User: The target is Arabidopsis thaliana vacuolar protein sorting-associated protein 28 homolog 1 (VPS28-1): MEVKLWNDKREREMYENFAELYAIIKATEKLEKAYIRDLISPSEYETECQKLIVHFKTLSASLKDMVPNIERFAETYKMDCSAAVYRLVTSGVPATVEHRAAASASTSSSASVVAECVQNFITSMDSLKLNMVAVDQVYPLLSDLSASLNKLSILPPDFEGKIKMKEWLLRLSKMGASDELTEQQARQLHFDLESSYNSFMAALPNAGN

The starting antibody Fv, numbered sequentially along each chain, is: VH: QVQLVQSGAEVKKPGASVKVSCKASGYTFAKYGINWVRQAPGQGLEWMGWIKALEGYTDYAQKVQGRVTMTADTSTSTAYMDLRSLRSDDTAVYYCARDRNFIPYLGMDVWGQGTTVTVSS VL: DIVMTQTPLSLSVTPGQPASISCKSSQSLLYSDGKTYLYWYLQKPGQPPQLLIYEVSNRFSGVPDRFSGSGSGTDFTLKISRVEAEDVGIYYCMQGMKLPLTFGQGTKVEIK

A model of the two together, with the target as the first chain:
């Protein structure tokens, strides 16, 4: 079917968002299959999968009123993308991270702690993308992240993410609850979160550097 | 307010086609799907299919697959159902009904008044 | 296709008395999201169907509180606590679990 271009800006944006959601699910399915078939390195897979997961979470949140259930969306369009739906909706982390978490689980239940850390990183970065920059919005996110990083015994005490998040928590504790991060502070926090997340992933066993 | 208004009654001979229109008002047409449901005289309700107005995606009941085409024109907020190769057992009242949401599984909250189609030799 | 079976098919009620309609599905209507996709419609004489209950037990906007839905899995009930003259018509259950969407046979409610 040919795509109809609407002059109404809101209808056009809505169609583009649905097309993007469809594309993300399809791209994730292809990426999962390429990884299982050893057609992509674990490191390349993980980088691309993380990008897709971040885009998916942002887009699905903005579409929640119209698409409250992603599994039903995939069924409606007959997408046959079960690996993607598992990855994006059920797991929420790349297969490489999931495998490392499972490998770590035998000694301390650390699989759930690794998953908690990843979810806290992603939630914090996504919240900044949605312009949630008030202290009372940001402080709990960074507090949860810092707490989850401290639970994970494989990280050294001087791990970059622990240091950076403690510094940010200190800054925020000196601000009023309704104060907002400046644009410059928000960009710096986003950069610090991304840098810390990359270091965190590199510090996990079998990271596939 | 939110309203679906259908085209008038039709009388057809076997083998002909009918195209029923369903004009929406009072809401953003592109945000919702449209179901088509028919009711033969003295009988219950039978789902025929649905269309997602935004992109024109359709799914049809197997009983009418190959004979039905559902379309939507977002510029006029109008959905259409074209049923071809009519048979006497296609005599029914045909309803259009809006989904409560973007996907068809969430119930039909607004119904058109119905269009009587009579197929007689 | 999921078969929806209603009982009774006809019900004659004295005004002010309760009425109860059963609907059974051939498959569970509970989806992996924890929701149950069962709906009730009323078709008054000479009118199109109107939505009464969505997702088992939620009354649609404008539906009087004398209507209530209950049930789970494959077994569902619509109750009218006190039938009024305006409640006359044919009641249908519908499943929204899978396409094609399917209806029960209908239960005609009349006033005696």
């Amino acid at each position: 079917m040919e795509v109809k271009l609407w002059n109404d800006k809101r209808e056009r944006e809505m169609y583009e968002n649905f097309a993007e959601l469809y594309a993300i699910i399809k791209a994730t399915e292809k990426l999962e299959k390429a990884y299982i078939r050893d057609l992509i390195s674990p490191s390349e897979y993980e980088t691309e999968c993380q990008k897709l997961i971040v885009h998916f979470k942002t887009l699905s949140a903005s579409l929640k009123d119209m698409v409250p259930n992603i599994e039903r969306f995939a069924e409606t369009y007959k997408m046959d993308c079960s690996a993607a739906v598992y990855r994006l909706v059920t797991s929420g982390v790349p297969a490489t991270v999931e495998h490392r978490a499972a490998a770590s689980a035998s000694t301390s239940s650390s699989a759930s702690v690794v998953a908690e850390c990843v979810q806290n990183f992603i939630t914090s970065m996504d919240s900044l993308k949605l312009n949630m920059v008030a202290v009372d919005q940001v402080y709990p996110l960074l507090s949860d992240l810092s707490a989850s990083l401290n639970k994970l015994s494989i990280l050294p005490p001087d791990f970059e993410g622990k240091i950076k998040m403690k510094e940010w928590l200190l800054r925020l504790s000196k601000m009023g609850a309704s104060d907002e991060l400046t644009e410059q502070q928000a960009r710096q926090l986003h950069f610090d979160l991304e840098s810390s997340y990359n270091s965190f992933m590199a510090a996990l066993p079998n990271a596939g550097n | 307010q939110v309203q679906l208004v259908q085209s008038g009654a039709e009388v057809k001979k076997p083998g002909a086609s009918v195209k029923v229109s369903c004009k929406a008002s009072g809401y953003t047409f592109a945000k919702y799907g449209i179901n088509w449901v028919r009711q033969a005289p003295g009988q219950g309700l039978e789902w025929m299919g649905w269309i997602k107005a935004l992109e024109g995606y359709t799914d049809y009941a197997q009983k009418v697959q190959g004979r039905v085409t559902m379309t939507a024109d977002t510029s006029t907020s109008t959905a259409y159902m074209d049923l071809r190769s009519l048979r006497s057992d296609d005599t029914a009242v045909y309803y259009c009904a809006r989904d409560r949401n973007f996907i068809p599984y969430l119930g039909m909250d607004v119904w058109g008044q119905g269009t009587t189609v009579t197929v007689s030799s | 296709d999921i078969v929806m079976t209603q009982t009774p098919l006809s019900l004659s009620v004295t005004p002010g008395q309760p009425a109860s309609i059963s609907c059974k599905s051939s498959q569970s209507l509970l989806y992996s999201d924890g929701k149950t996709y069962l709906y009730w419609y009323l078709q008054k004489p000479g009118q199109p169907p109107q939505l009464l209950i969505y997702e088992v037990s939620n009354r649609f906007s404008g539906v009087p509180d004398r209507f209530s839905g209950s049930g789970s899995g494959t077994d569902f009930t619509l109750k009218i606590s006190r039938v009024e003259a305006e409640d006359v018509g044919i009641y249908y259950c519908m499943q929204g679990m899978k396409l094609p969407l399917t209806f029960g046979q209908g239960t005609k409610v009349e006033i005696k």

Expert: All structures and binding effects here come from a computational assessment of the interface, not from measurement.

User: What does VH Lys52Trp do?

Expert: Predicted binding stays about the same, so the starting design remains the current lead. In CDR-H2, lysine only grazes target Tyr77, while tryptophan rests against both Tyr77 and Phe18. Losses nearby may cancel that gain: VH Glu55 gives up its hydrogen bond to target Tyr77, and VH Phe102 leaves target Phe18.

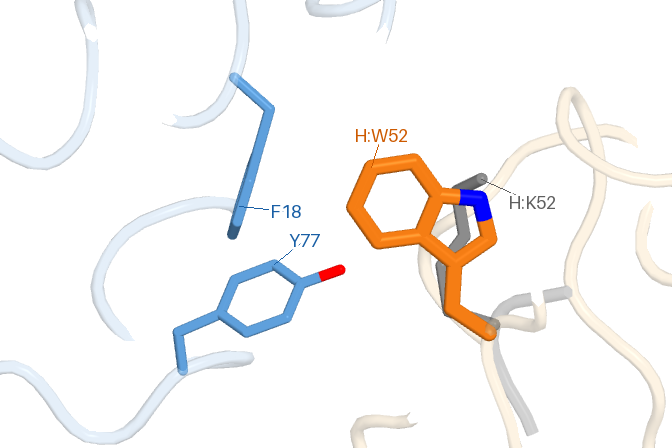
VH Lys52Trp, with the old side chain gray, the new one orange, and target Phe18 and Tyr77 blue. These views use one predicted model apiece and draw its polar contacts as dashes; the description keeps to bonds found in a majority of the models.

User: And VH Tyr105Trp?

Expert: This variant is predicted to bind worse and is dropped. The CDR-H3 tyrosine lies against target Arg72. The larger ring may fit poorly in this setting, but the variant cannot be placed reliably enough to tell.

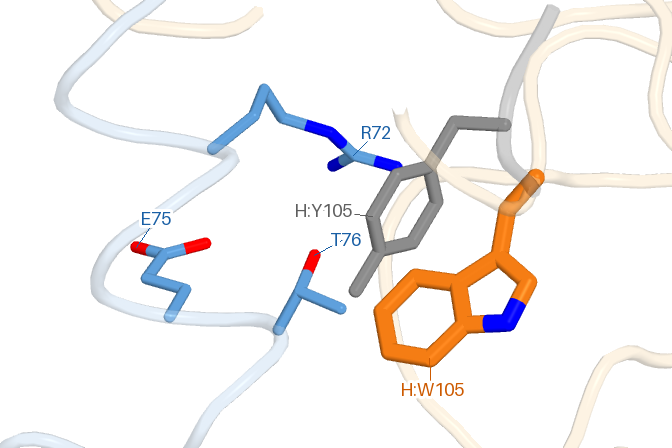
VH Tyr105Trp with target Arg72, Glu75 and Thr76.

User: What about VH Lys52Met?

Expert: It is predicted to bind about as well as the current lead, which stays. Methionine skims target Tyr77 just as lysine does, so removing the charge appears insufficient to help.

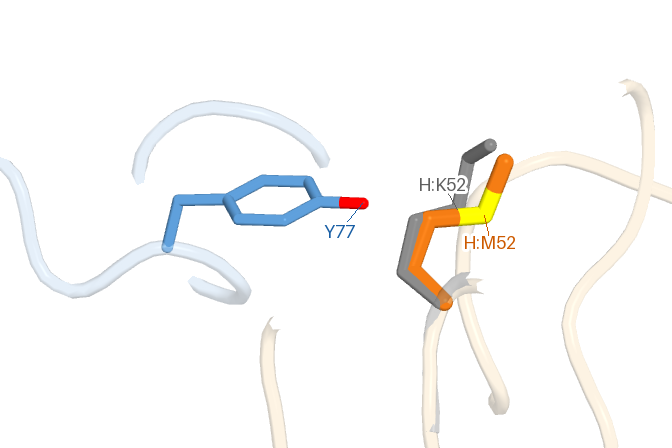
VH Lys52Met near target Tyr77, with the old binder overlaid on the new pose.

User: And VH Lys52Ser?

Expert: This one is predicted to bind better and becomes the current lead. Serine itself hardly reaches target Tyr77, but VH Glu55 now meets target Phe18, and VH Pro104 meets target Thr76. A small side chain may let the surrounding loops settle in a way that lysine, methionine and tryptophan do not.

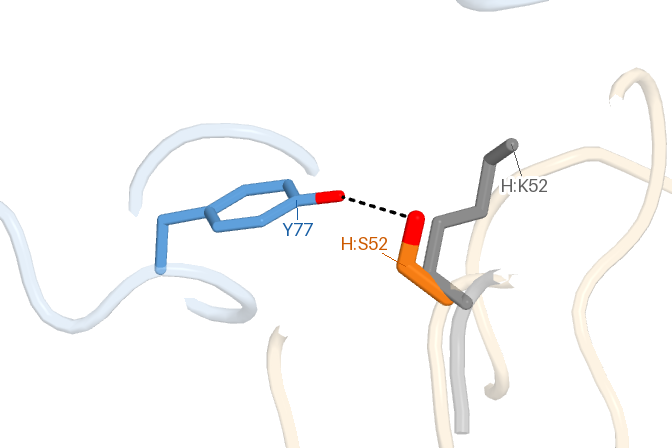
VH Lys52Ser beside target Tyr77.

User: What happens with VH Lys31Gln and VL Met97Asp together?

Expert: Predicted binding is essentially unchanged, and neither mutation is kept. In CDR-H1, glutamine retains lysine's contact with target Met14, loses Met66 and hydrogen-bonds to Arg10. In CDR-L3, aspartate keeps the backbone hydrogen bond to target Arg72 and adds a salt bridge to it. Lost packing, including VH Leu54 against target Phe18, may offset these polar gains.

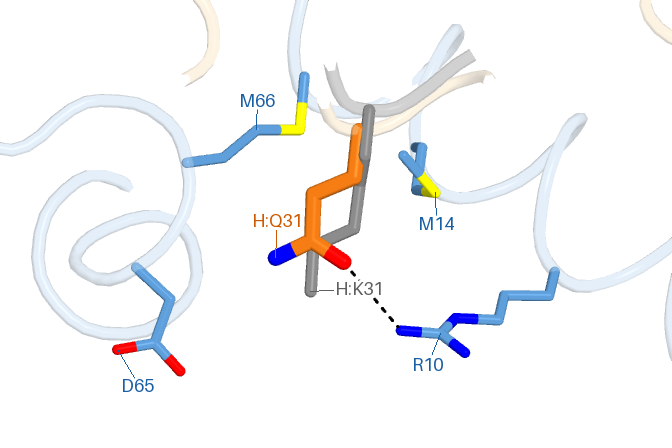
VH Lys31Gln with target Arg10, Met14, Asp65 and Met66.

User: How about VH Ala30Trp with VH Lys31Arg?

Expert: The pair is predicted to bind better, and both mutations join the current lead. Where alanine touches only target Glu11, tryptophan spreads across Arg10, Glu11, Met14 and Met66. Its broad ring plausibly suits the methionines and the hydrocarbon stems of the charged residues. Arginine gives up target Met14, keeps Met66 and hydrogen-bonds to the Asp65 backbone. Framework residue VH Thr74 also gains a hydrogen bond to target Glu11. Neither mutation can be credited alone.

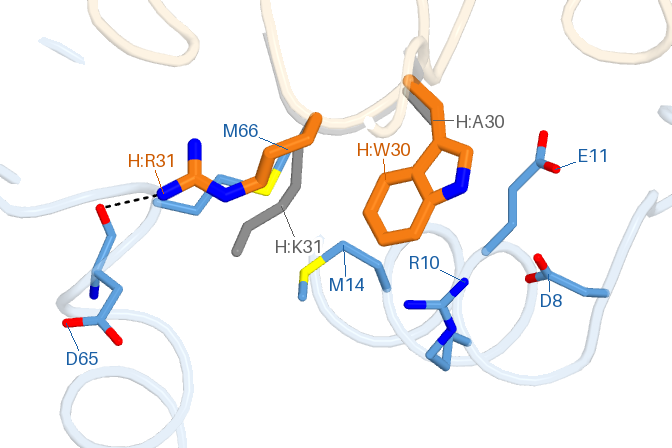
VH Ala30Trp and Lys31Arg with target Arg10, Glu11, Met14, Asp65 and Met66.

User: What does VH Leu106Pro do?

Expert: It is predicted to bind far worse, so leucine stays. This CDR-H3 leucine has no consistent target contact, and the proline variant yields no dependable pose. Proline restricts the backbone and removes an amide hydrogen, so it may distort the loop that presents the neighbouring contact residues.

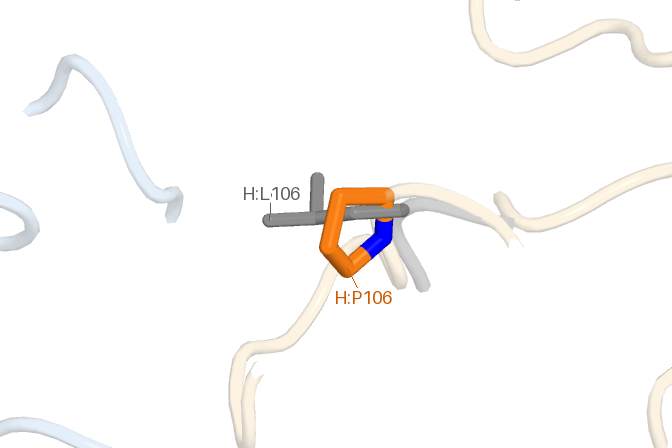
VH Leu106Pro, with the old binder overlaid on the new pose.

User: And VL Tyr31Lys?

Expert: The variant is predicted to bind far worse and is set aside. The CDR-L1 tyrosine lies across target Glu71, Arg72 and Glu75, hydrogen-bonding to Glu75. Lysine forms salt bridges with both glutamates but brings its positive charge close to target Arg72. Repulsion and the missing ring probably outweigh those bridges. VH Asn101 also loses its hydrogen bond to the target Asp65 backbone.

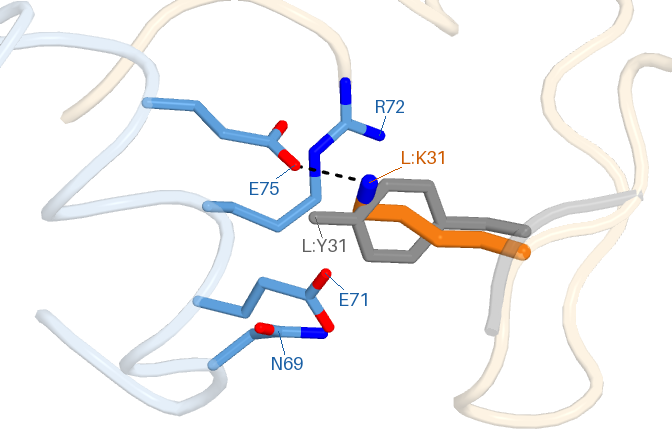
VL Tyr31Lys with target Asn69, Glu71, Arg72 and Glu75.

User: What about VH Leu106Tyr?

Expert: With tyrosine the antibody is predicted to bind better, making this the current lead. Unlike leucine, it brushes target Pro68, Asn69 and Arg72, and its neighbour VH Tyr105 gains a hydrogen bond to target Thr76. Such light direct contact suggests that the benefit comes partly from how CDR-H3 sits.

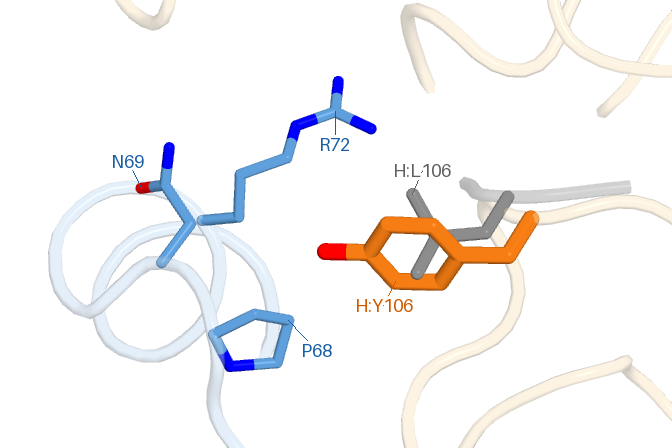
VH Leu106Tyr near target Pro68, Asn69 and Arg72.

User: How does VH Trp30Leu with VL Gly96Asp fare?

Expert: It is predicted to bind far worse, and both mutations are discarded. In the current lead, the tryptophan covers the patch around target Met14, and the CDR-L3 glycine's backbone hydrogen-bonds to target Arg72. Leucine may cover less surface, or aspartate may crowd its loop, but the variant's pose is too uncertain to assign a cause.

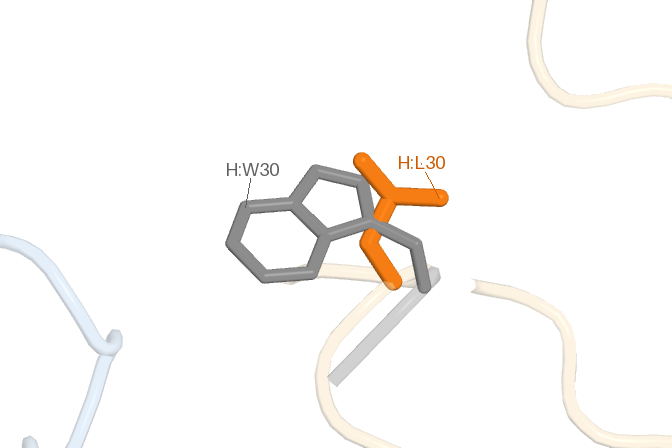
VH Trp30Leu, with the old binder superimposed on the new pose.

User: What does VH Tyr105Trp do in the current lead?

Expert: Here it is predicted to bind about equally well, so tyrosine stays. Either ring lies against target Arg72 and Thr76, with a hydrogen bond to Thr76. The same mutation is unfavourable in the starting design, so tolerance for it seems to depend on the mutations adopted since.

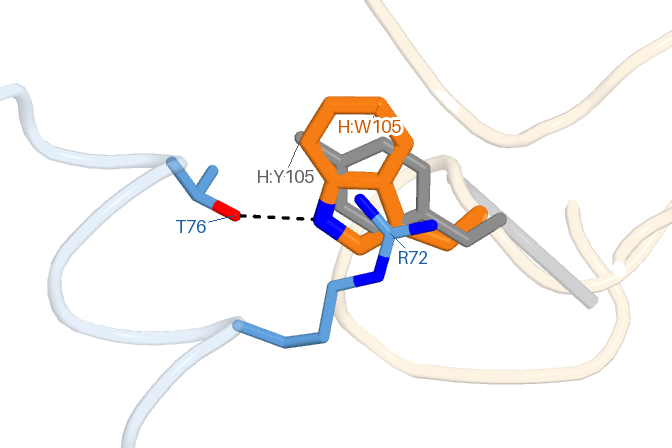
VH Tyr105Trp beside target Arg72 and Thr76.

User: And VH Ile103Leu with VL Gly96Ser?

Expert: This combination is predicted to bind better and becomes the current lead. In CDR-H3, leucine keeps isoleucine's contacts with target Arg72 and Thr76 and also reaches Phe73, perhaps because it branches farther from the backbone. Serine preserves glycine's backbone hydrogen bond to target Arg72. The added hydrophobic contact is a plausible explanation, though no variant separates the two mutations.

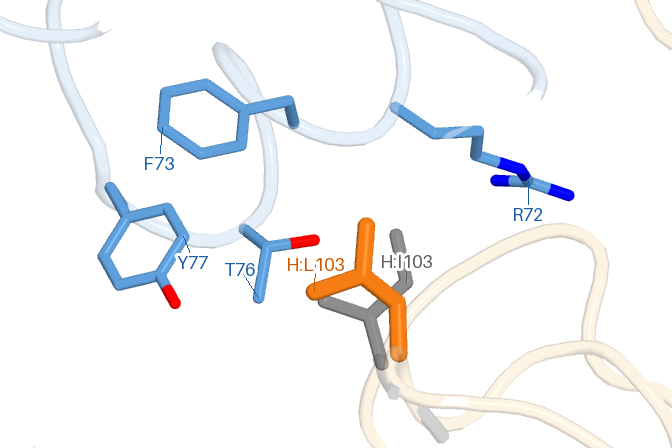
VH Ile103Leu with target Arg72, Phe73, Thr76 and Tyr77.

User: What about VH Trp30His with VH Phe102Leu?

Expert: Together they are predicted to bind worse, and neither is adopted. Histidine holds target Glu11 and Met14 but lacks tryptophan's reach to Arg10 and Met66. In CDR-H3, leucine still meets target Phe18 and Met66, as phenylalanine does. Both replacements are smaller, so either or both may bury less surface.

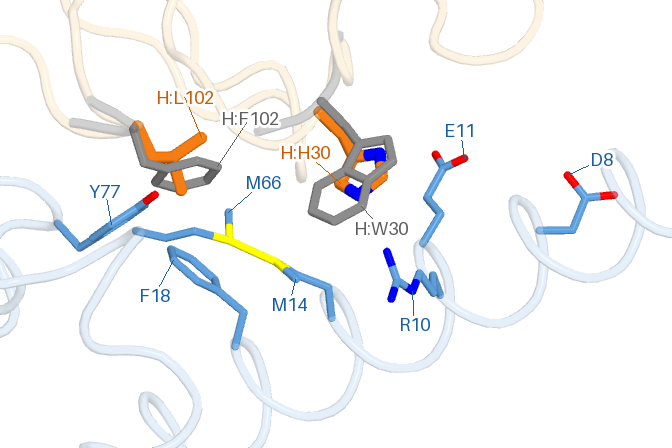
VH Trp30His and Phe102Leu with target Arg10, Glu11, Met14, Phe18 and Met66.

User: And VH Trp30Lys?

Expert: It is predicted to bind slightly worse, so tryptophan remains. Lysine rests against target Glu11 and forms a salt bridge with it, but abandons Arg10, Met14 and Met66. VH Thr74 also loses its hold on target Glu11. The charge pair, and a new contact between VH Arg31 and target Met14, may soften the loss.

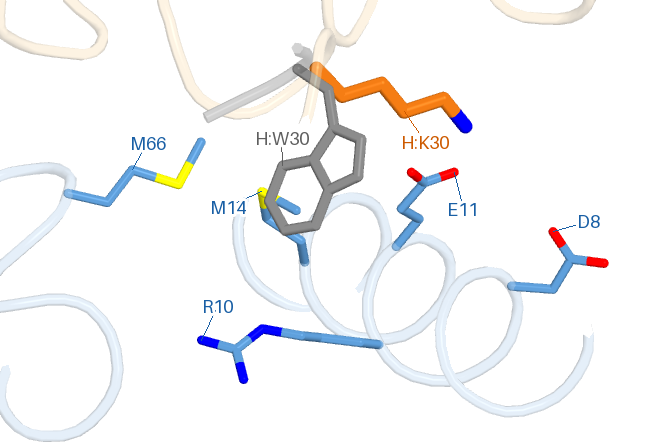
VH Trp30Lys with target Arg10, Glu11, Met14 and Met66.

User: Which design comes out best overall?

Expert: The one carrying VH Ala30Trp, Lys31Arg, Lys52Ser, Ile103Leu and Leu106Tyr, plus VL Gly96Ser. It is predicted to bind far better than the start, with a confidently modelled interface.

Its sequence is: VH: QVQLVQSGAEVKKPGASVKVSCKASGYTFWRYGINWVRQAPGQGLEWMGWISALEGYTDYAQKVQGRVTMTADTSTSTAYMDLRSLRSDDTAVYYCARDRNFLPYYGMDVWGQGTTVTVSS VL: DIVMTQTPLSLSVTPGQPASISCKSSQSLLYSDGKTYLYWYLQKPGQPPQLLIYEVSNRFSGVPDRFSGSGSGTDFTLKISRVEAEDVGIYYCMQSMKLPLTFGQGTKVEIK

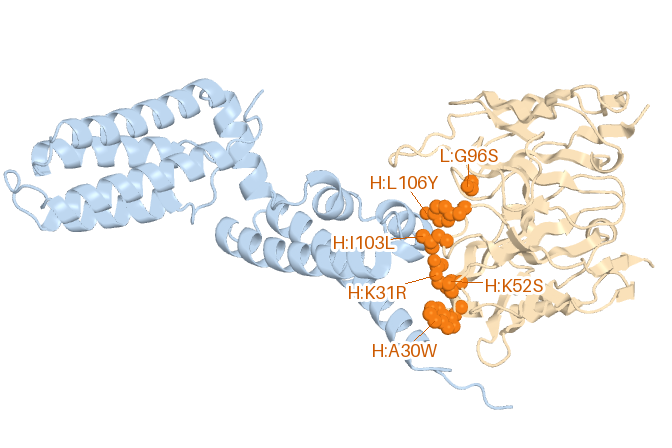
The final complex, with the target pale blue, the binder pale orange and side chains that differ from the start as orange spheres.

User: What does this target want from a binder?

Expert: The predictions favour broad hydrophobic cover around target Met14, Phe18 and Met66, supplied by VH Trp30, Leu54 and Phe102. Beside that patch, VH Arg31 and Asn101 donate hydrogen bonds to the target Asp65 backbone.

Around target Arg72, they favour aromatic rings at VL 31, VL 37 and VH 105, an aliphatic side chain at VH 103, and backbone hydrogen bonds from VL 96 and 97. Acidic VH Glu55 and Asp59 engage target Tyr77 and Lys78, respectively. Positions with little direct contact matter too, with a small serine preferred at VH 52 and tyrosine at VH 106.

The predictions argue against proline at VH 106, lysine at VL 31 and, less firmly, smaller replacements for VH Trp30. Aspartate at VL 96 is suspect, though it appears only in a pair. Extra salt bridges do not improve predicted binding in the variants that give up packing along the way.